# A nanobody against a putative quinol monooxygenase

The starting design is a 113-residue nanobody that sits across helices and neighboring strands of its target, a putative quinol monooxygenase from Undibacterium arcticum. All structures here are models, and each statement about binding is a prediction calculated from them rather than a measurement.

Target sequence: MNKFVLLVEFQVKPDDLTQFMDLVNANAHASVADEPGCLQFDVMQTLDDPCKVVLYEVYASENAFKEHMAMPHTQSFLAAGKPLVSGQKGLPMSRKAAPPIKHG

Starting nanobody: EVQLVESGGGVVQPGGSLRLSCVASRILSDFNVMAWYRQTPGNQRDWLATIFGDGDTYYADSVKGRFTVSRDNAKNTVYLQMNSLRPEDTALYYCRDVLEDYWGQGTLVTVSS

Modelled complex:
């Protein structure tokens, strides 16, 4: 069963970056903690533009992603984050291969 | 680029019903995640309902049983049926393409006697 992956890119307004990072980190932690189907939720900033924030989200299935989109913490983040960003783009994908992760 | 246009707002008495429409400028696919929000002055937008391309729906607890979201992909339209309306439902109602973060300009619903 292929995992459902979502890559989300946000362009965050510079004056609002600290607030946005607080919100997105709280949502990432709640997603992994409270959703059995949310397997991974990484929050990243690009090295040359810290206001470009990228999320890498892995769900057990497409249905798990749909359940994530219905969670109160997700919807609160999406609403509260809206005024803090100038752009957003999501890319849903099916994960075809995942070699074992090395833990360092 | 997607443009979303909400319509169907208006003034209605408490206990009444209203149906909102959101028309998209291009064909909605199975992967478009569409949602309805509302906003009162001075507050953030509240999530109400989400509908996926295959018709699966999810609702905020505050509107379950009163509001129903549906879609007609042939018409590029998402609907919000609102029943048993109360004064606290007075708000500007928005539809949203959630993954691409497109919003409409909103349609005003006023519930007053």
């Amino acid at each position: 069963m292929n995992k459902f992956v979502l890559l989300v890119e946000f362009q965050v307004k510079p004056d609002d970056l600290t607030q946005f990072m607080d919100l997105v980190n709280a949502n990432a932690h709640a997603s992994v903690a409270d959703e059995p189907g949310c397997l991974q939720f990484d929050v990243m900033q690009t090295l040359d533009d810290p206001c470009k924030v990228v999320l890498y989200e892995v769900y057990a299935s497409e249905n798990a992603f749909k359940e994530h989109m219905a969670m109160p913490h997700t919807q609160s983040f999406l609403a509260a984050g809206k005024p803090l960003v100038s752009g957003q783009k999501g890319l849903p994908m099916s994960r075809k291969a995942a070699p074992p992760i090395k833990h360092g | 680029e997607v443009q979303l246009v909400e319509s169907g707002g208006g003034v209605v008495q408490p206990g009444g019903s209203l149906r909102l429409s959101c028309v998209a400028s291009r064909i909605l696919s199975d992967f478009n995640v569409m949602a309805w929000y509302r906003q009162t002055p001075g507050n953030q937008r509240d999530w109400l309902a989400t509908i996926f391309g295959d018709g699966d729906t999810y609702y905020a607890d505050s509107v379950k049983g009163r509001f129903t979201v549906s879609r007609d992909n042939a018409k590029n339209t998402v609907y919000l049926q609102m029943n048993s309306l109360r004064p606290e439902d007075t708000a500007l109602y928005y539809c949203r393409d959630v993954l691409e973060d497109y919003w409409g300009q909103g349609t005003l619903v006023t519930v007053s006697s």

Residues are numbered sequentially along each chain, without an antibody numbering scheme. The nanobody's CDR2 loop surrounds target Lys66 with Phe52, Asp54, Asp56 and Tyr58. In CDR3, Val98 and Leu99 use their backbones to hydrogen-bond with target Gln88 and Gly90. The framework also takes part: Tyr37 and Trp47 meet target Gln75, and Trp103 rests on target Lys82.

## Around target Lys66 and the nearby strands

The first design, D54Y, replaces a CDR2 aspartate that forms a salt bridge with target Lys66. It ranks lower than the start, which remains the parent sequence. No reliable pose emerges, but the loss of a charge pair is a plausible cause.

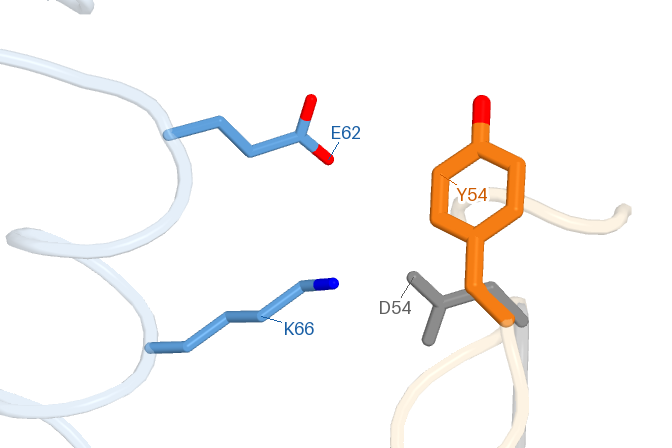
D54Y is laid onto the parent's pose near target Glu62 and Lys66, with the old side chain gray, the new one orange and target residues blue. The close-ups each come from a single predicted structure, whose polar contacts are dashed; the text counts only contacts that most of the models share.

F31T+R96L+L99V alters CDR1 and CDR3. Phe31 grazes target Glu62, Arg96 lightly contacts target Leu78 and Gln88, and Leu99 lies against target Leu6. Computed binding goes down. The complex is too uncertain to interpret, and no single replacement can be blamed.

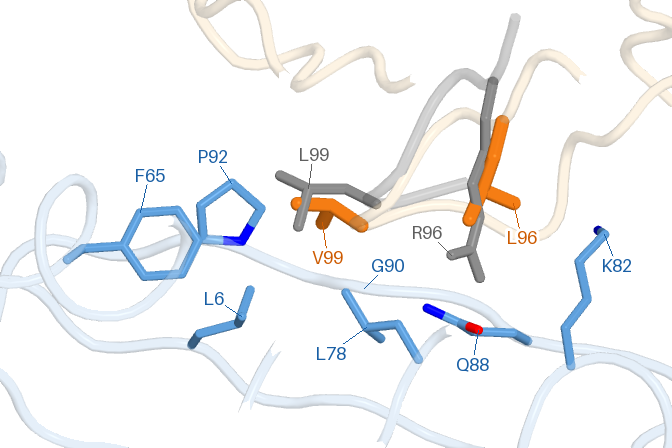
L99V and R96L are shown with target Leu6, Leu78, Gln88 and Gly90.

F31L changes only the CDR1 residue that grazes target Glu62. The ranking is essentially unchanged, and the parent sequence stays. Leu31 settles against target Pro92 while binder Val98 loses contact with target Met69, so the two effects may cancel.

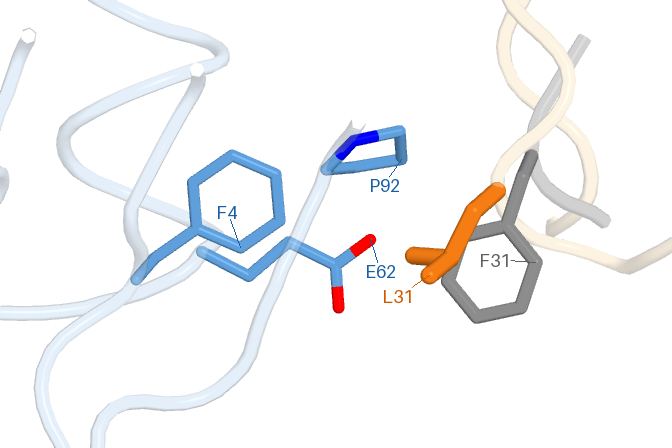
F31L is shown beside target Phe4, Glu62 and Pro92.

D101G removes a CDR3 side chain that pairs with target Lys82 and leans on target Gln88. This design is expected to be a stronger binder and becomes the parent sequence. Gly101 only skims Gln88, but binder Glu100 now meets target Lys89. Glycine may let the loop fit the strand more comfortably, outweighing the lost salt bridge.

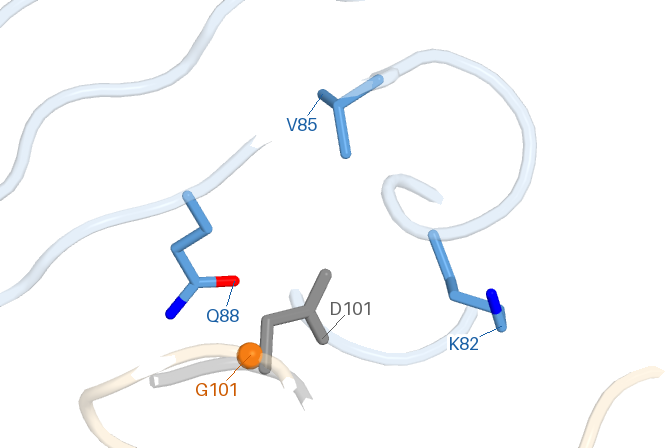
D101G is shown with target Lys82, Val85 and Gln88.

## The CDR2 and CDR3 contact patches

In D56N+L99K, the outgoing Asp56 forms a salt bridge with target Lys66, and Leu99 nestles against target Leu6 and Pro92. The calculation strongly disfavors the pair. There is no dependable pose, though both neutralizing the acid and putting a charge on a nonpolar patch could be costly.

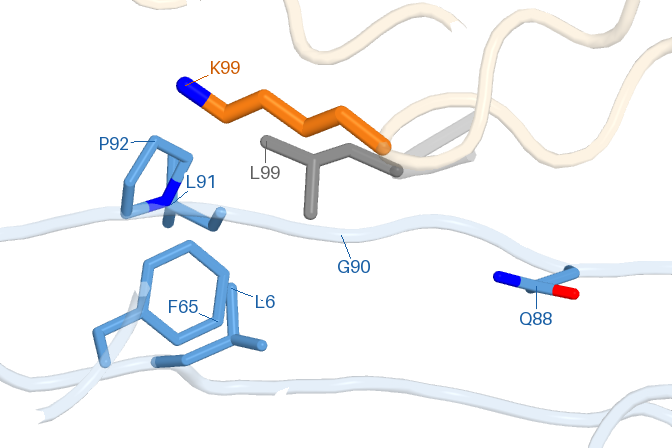
L99K is overlaid on the parent's pose near target Leu6, Gly90 and Pro92.

T50V+D56L+R96K replaces the same aspartate, along with Thr50, which has no stable target contact, and Arg96, now hydrogen-bonded to target Gln88. Computed binding falls steeply. The nanobody cannot be placed with confidence; losing an acid beside target Lys66 is one possible contributor.

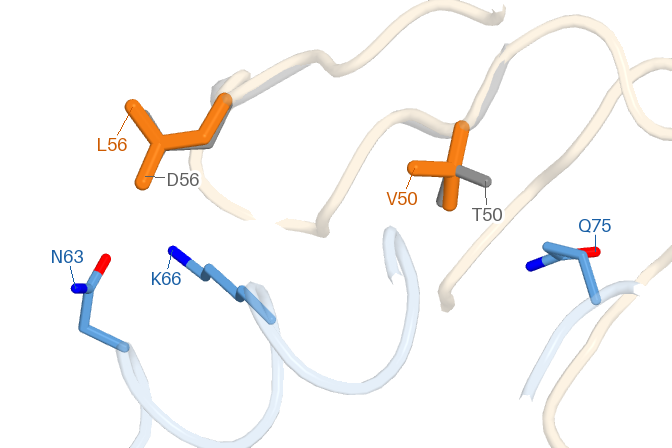
D56L and T50V are overlaid on the parent's pose with target Asn63, Lys66 and Gln75.

F52Y+E100M+G101I changes the ring lying on target Phe65, Lys66 and Met69, the glutamate against target Lys89, and the glycine near target Gln88. It ranks far lower. With the pose unresolved, the added hydroxyl, the lost charge and the bulkier loop all remain candidate explanations.

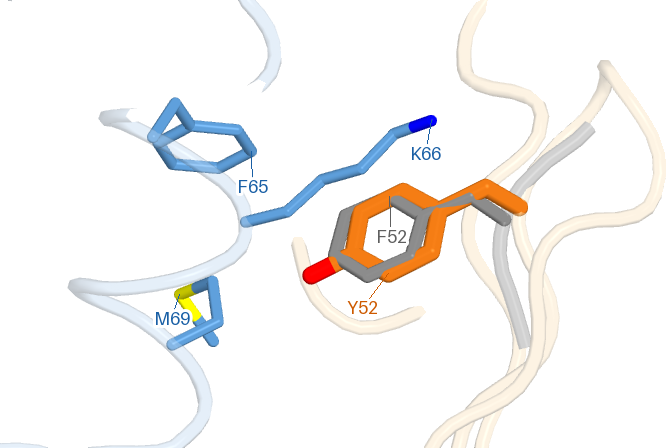
F52Y is shown against target Phe65, Lys66 and Met69.

F31Y adds a hydroxyl to a ring that, in this parent sequence, just reaches target Pro92. Computed binding holds about level, and the replacement is not kept. Tyr31 makes fuller contact with Pro92, apparently to little effect.

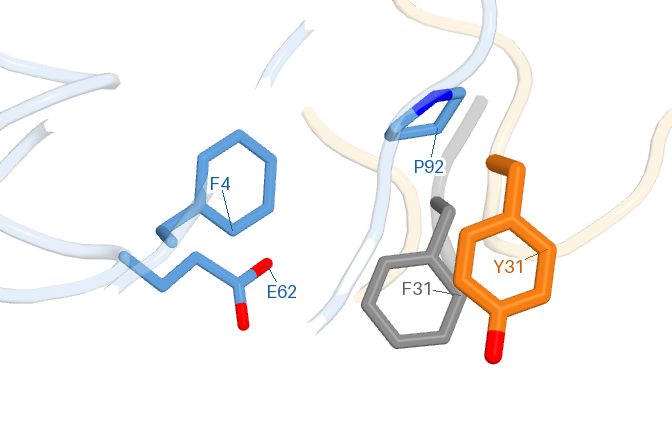
F31Y is shown with target Phe4, Glu62 and Pro92.

F31Y+L99S repeats that replacement and also removes the leucine resting on target Leu6 and Pro92. A much weaker binder is expected, and no trustworthy pose is found. Because F31Y alone is neutral, the result points to Ser99, probably too small and polar to cover this hydrophobic patch.

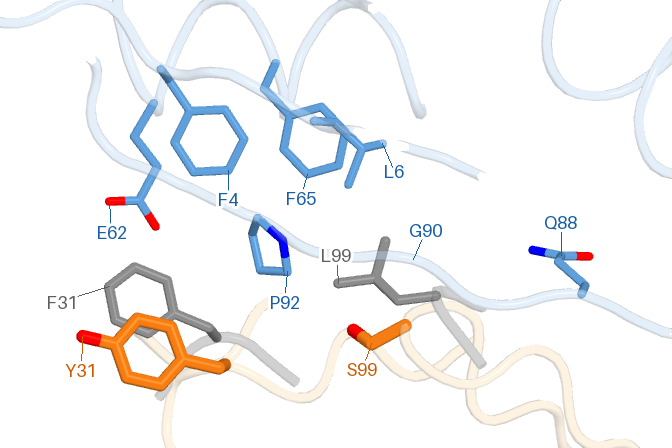
L99S and F31Y are laid onto the parent's pose near target Phe4, Leu6, Glu62 and Pro92.

Y58K+E100N exchanges a tyrosine lying on target Lys66 and Ala70 and the glutamate touching target Lys89. It is strongly favored by the calculation, and both replacements enter the parent sequence. Lys58 preserves the tyrosine's contacts and adds a salt bridge to target Glu67, while Asn100 hydrogen-bonds to the backbone of target Gly90. Either new interaction could underlie the gain.

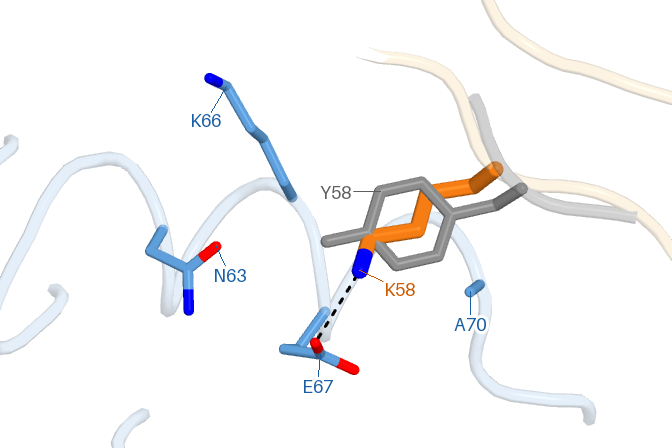
Y58K is shown with target Asn63, Lys66, Glu67 and Ala70.

F52L takes the aromatic ring away from target Phe65, Lys66 and Met69. Computed binding drops sharply, and the pose becomes uncertain. Since leucine is also hydrophobic, the site seems to need the breadth and flat shape of phenylalanine.

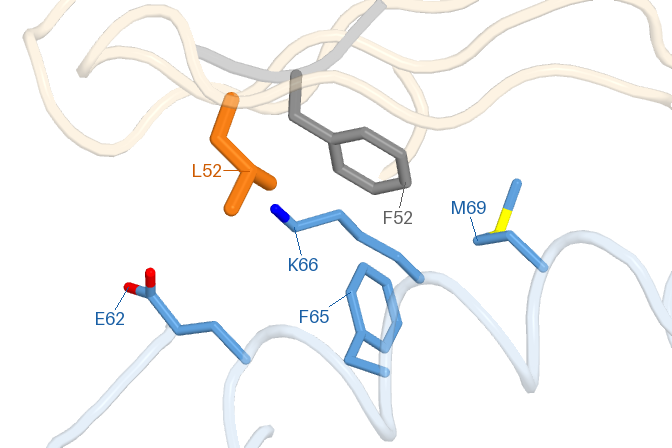
F52L is shown beside target Glu62, Phe65, Lys66 and Met69.

D54N+L99I makes two conservative replacements. Asp54 pairs with target Lys66 but lies near the like charge of target Glu62; Leu99 covers target Leu6 and Pro92. The design ranks far lower and lacks a reliable pose. Any relief of repulsion is presumably outweighed by the lost salt bridge, isoleucine's different branching, or both.

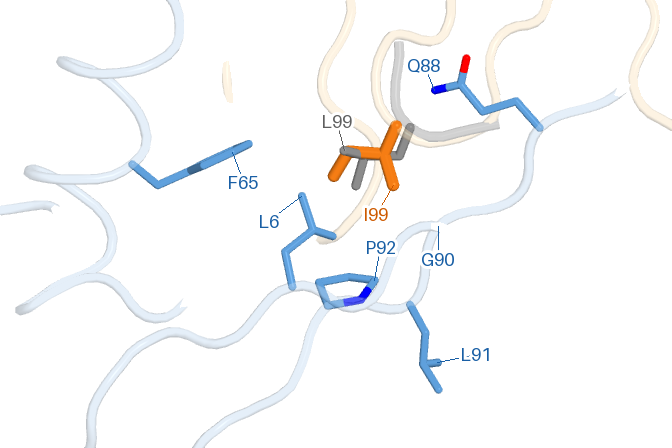
L99I is shown among target Leu6, Phe65, Gly90 and Pro92.

## The flanks at target Glu67 and Gln88

D30R+N32S+K58Y changes two CDR1 residues with no persistent target contact and reverts the lysine paired with target Glu67. It ranks about the same and is not carried forward. Arg30 brushes target Glu62, Ser32 stays unengaged, and Tyr58 lies on target Lys66 and Ala70 without the salt bridge. That bridge may therefore matter less than Asn100, unless the other changes compensate for its loss.

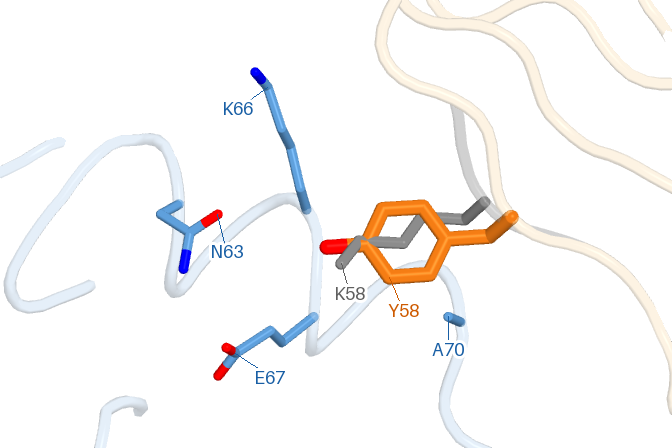
K58Y is shown with target Lys66, Glu67 and Ala70.

D56E+R96L+L99V alters the acid on target Lys66, the arginine bonded to target Gln88, and the leucine on target Leu6 and Pro92. It is expected to be a weaker binder. Glu56 keeps the salt bridge, but Leu96 finds no lasting partner. Val99 retains the backbone hydrogen bonds and the Leu6 contact while losing Pro92, so the CDR3 replacements are the likelier cause.

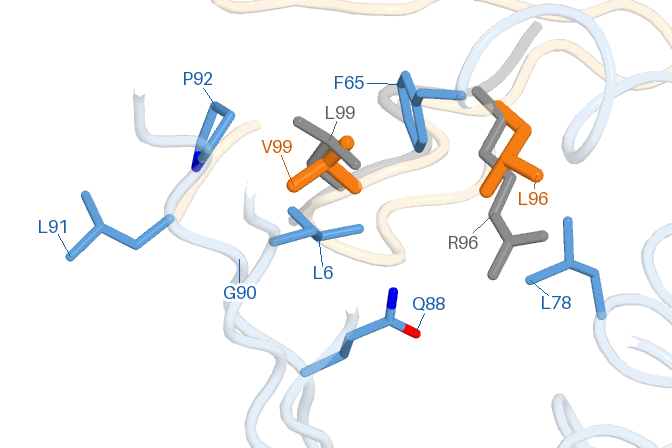
L99V and R96L are shown near target Leu6, Leu78, Gln88 and Pro92.

G101F puts a large ring where glycine skims target Gln88. The calculation disfavors it. Phe101 spreads over target Gly81, Lys82, Val85 and Gln88, and other CDR3 contacts appear, although binder Arg45 no longer rests on Lys82. These mostly added contacts do not explain the decline; the loop may need glycine's backbone freedom.

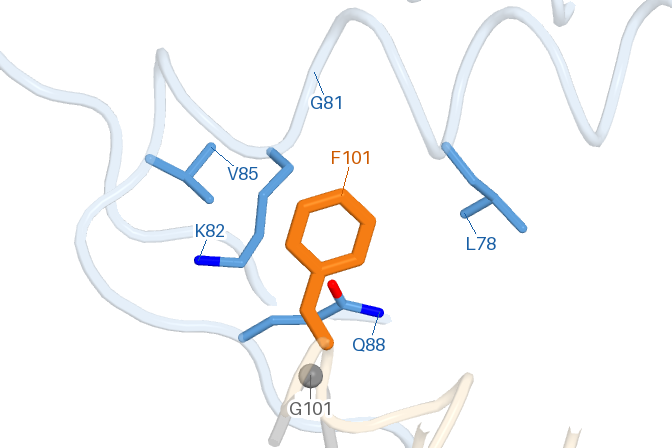
G101F is shown with target Gly81, Lys82, Val85 and Gln88.

D56Y+R96L+G101L replaces an acid paired with target Lys66 and two residues that meet target Gln88. Computed binding goes far down, leaving no credible pose. Removing two polar interactions while enlarging position 101 could account for this, but the effects cannot be separated.

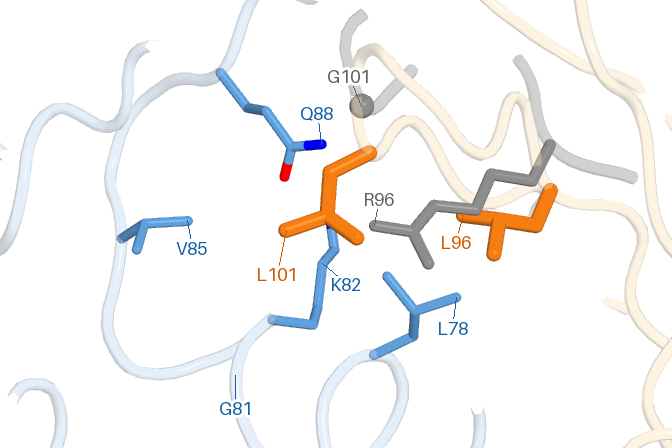
G101L and R96L are shown beside target Leu78, Lys82, Val85 and Gln88.

K58Y+N100G+G101N changes the residues that engage target Glu67, the Gly90 backbone and, faintly, Gln88. The design is heavily disfavored. Tyr58 forms no salt bridge, Gly100 only grazes Gln88, and Asn101 lies against that same glutamine. As K58Y is tolerated in another combination, suspicion falls mainly on the loss of Asn100, Gly101 or both.

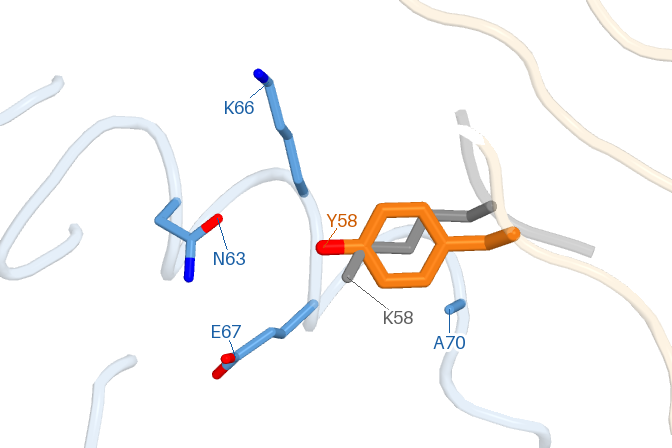
K58Y is shown near target Asn63, Lys66, Glu67 and Ala70.

## CDR1 and target Glu62

S29G+D30R+F31Y rewrites a stretch in which Ser29 and Asp30 have no steady partners and Phe31 just reaches target Pro92. Computed binding goes up, and all three replacements join the parent sequence. Gly29 remains unengaged, Arg30 forms a salt bridge with target Glu62, and Tyr31 covers target Phe4, Glu62 and Pro92. Binder Arg96 also gains packing and a hydrogen bond at target Leu78. D30R and F31Y each appear in earlier neutral designs, so they may work together here, perhaps helped by glycine's flexibility.

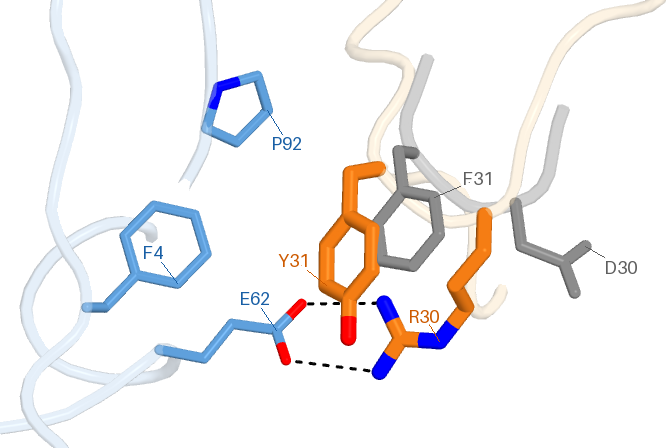
F31Y and D30R are shown with target Phe4, Glu62 and Pro92.

R30Y+Y31F+D56G changes both CDR1 residues on target Glu62, together with an aspartate paired with target Lys66. It ranks far lower. Tyr30 meets Glu62 through a hydrogen bond and packing, Phe31 keeps only target Pro92, and Gly56 has no stable contact. Binder Arg96 also lets go of target Leu78. The loss of two salt bridges probably contributes to the fall.

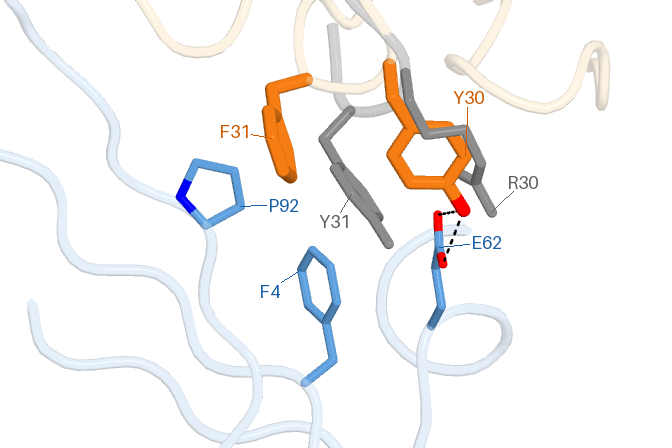
Y31F and R30Y are shown beside target Phe4, Glu62 and Pro92.

## The interface as a whole

The best design is S29G+D30R+F31Y+Y58K+E100N+D101G. It is expected to be a far stronger binder than the start, and its interface is modeled with confidence.

Final nanobody: EVQLVESGGGVVQPGGSLRLSCVASRILGRYNVMAWYRQTPGNQRDWLATIFGDGDTKYADSVKGRFTVSRDNAKNTVYLQMNSLRPEDTALYYCRDVLNGYWGQGTLVTVSS

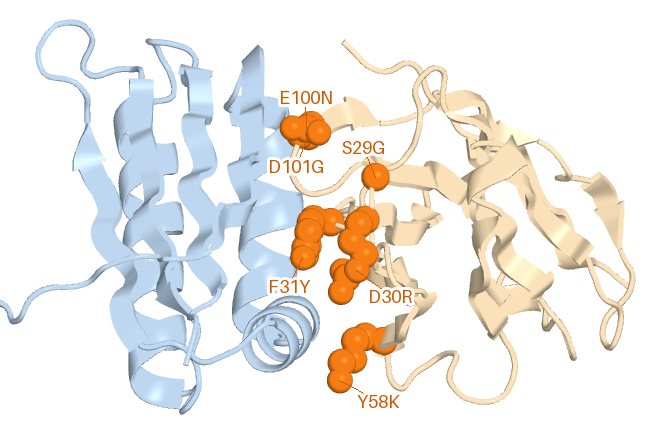
The final complex is shown with the target pale blue, the binder pale orange and the side chains that differ from the start as orange spheres.

The predictions favor a binder with two hydrophobic anchors: phenylalanine at 52 against target Phe65, Lys66 and Met69, and leucine at 99 against target Leu6 and Pro92, its backbone bonded to the target strand. Leucine is a poor substitute at 52, and every design that replaces Leu99 ranks lower, though each carries other changes. Framework Tyr37, Trp47 and Trp103 add contacts whose importance is untested.

Around the anchors, the calculation prefers complementary charge. Acids at binder positions 54 and 56 face target Lys66, and all designs that remove either are disfavored. Arg30 and Lys58 suit target Glu62 and Glu67, although neither is tested alone and Lys58 may be dispensable. The favored combination also has Tyr31 beside Arg30, Arg96 reaching target Leu78, and Asn100 bonded to the backbone of target Gly90.

At binder position 101, the predictions favor glycine and argue against bulk. Both a salt-bridging aspartate and a well-packed phenylalanine rank below it, so an added contact does not always improve computed binding.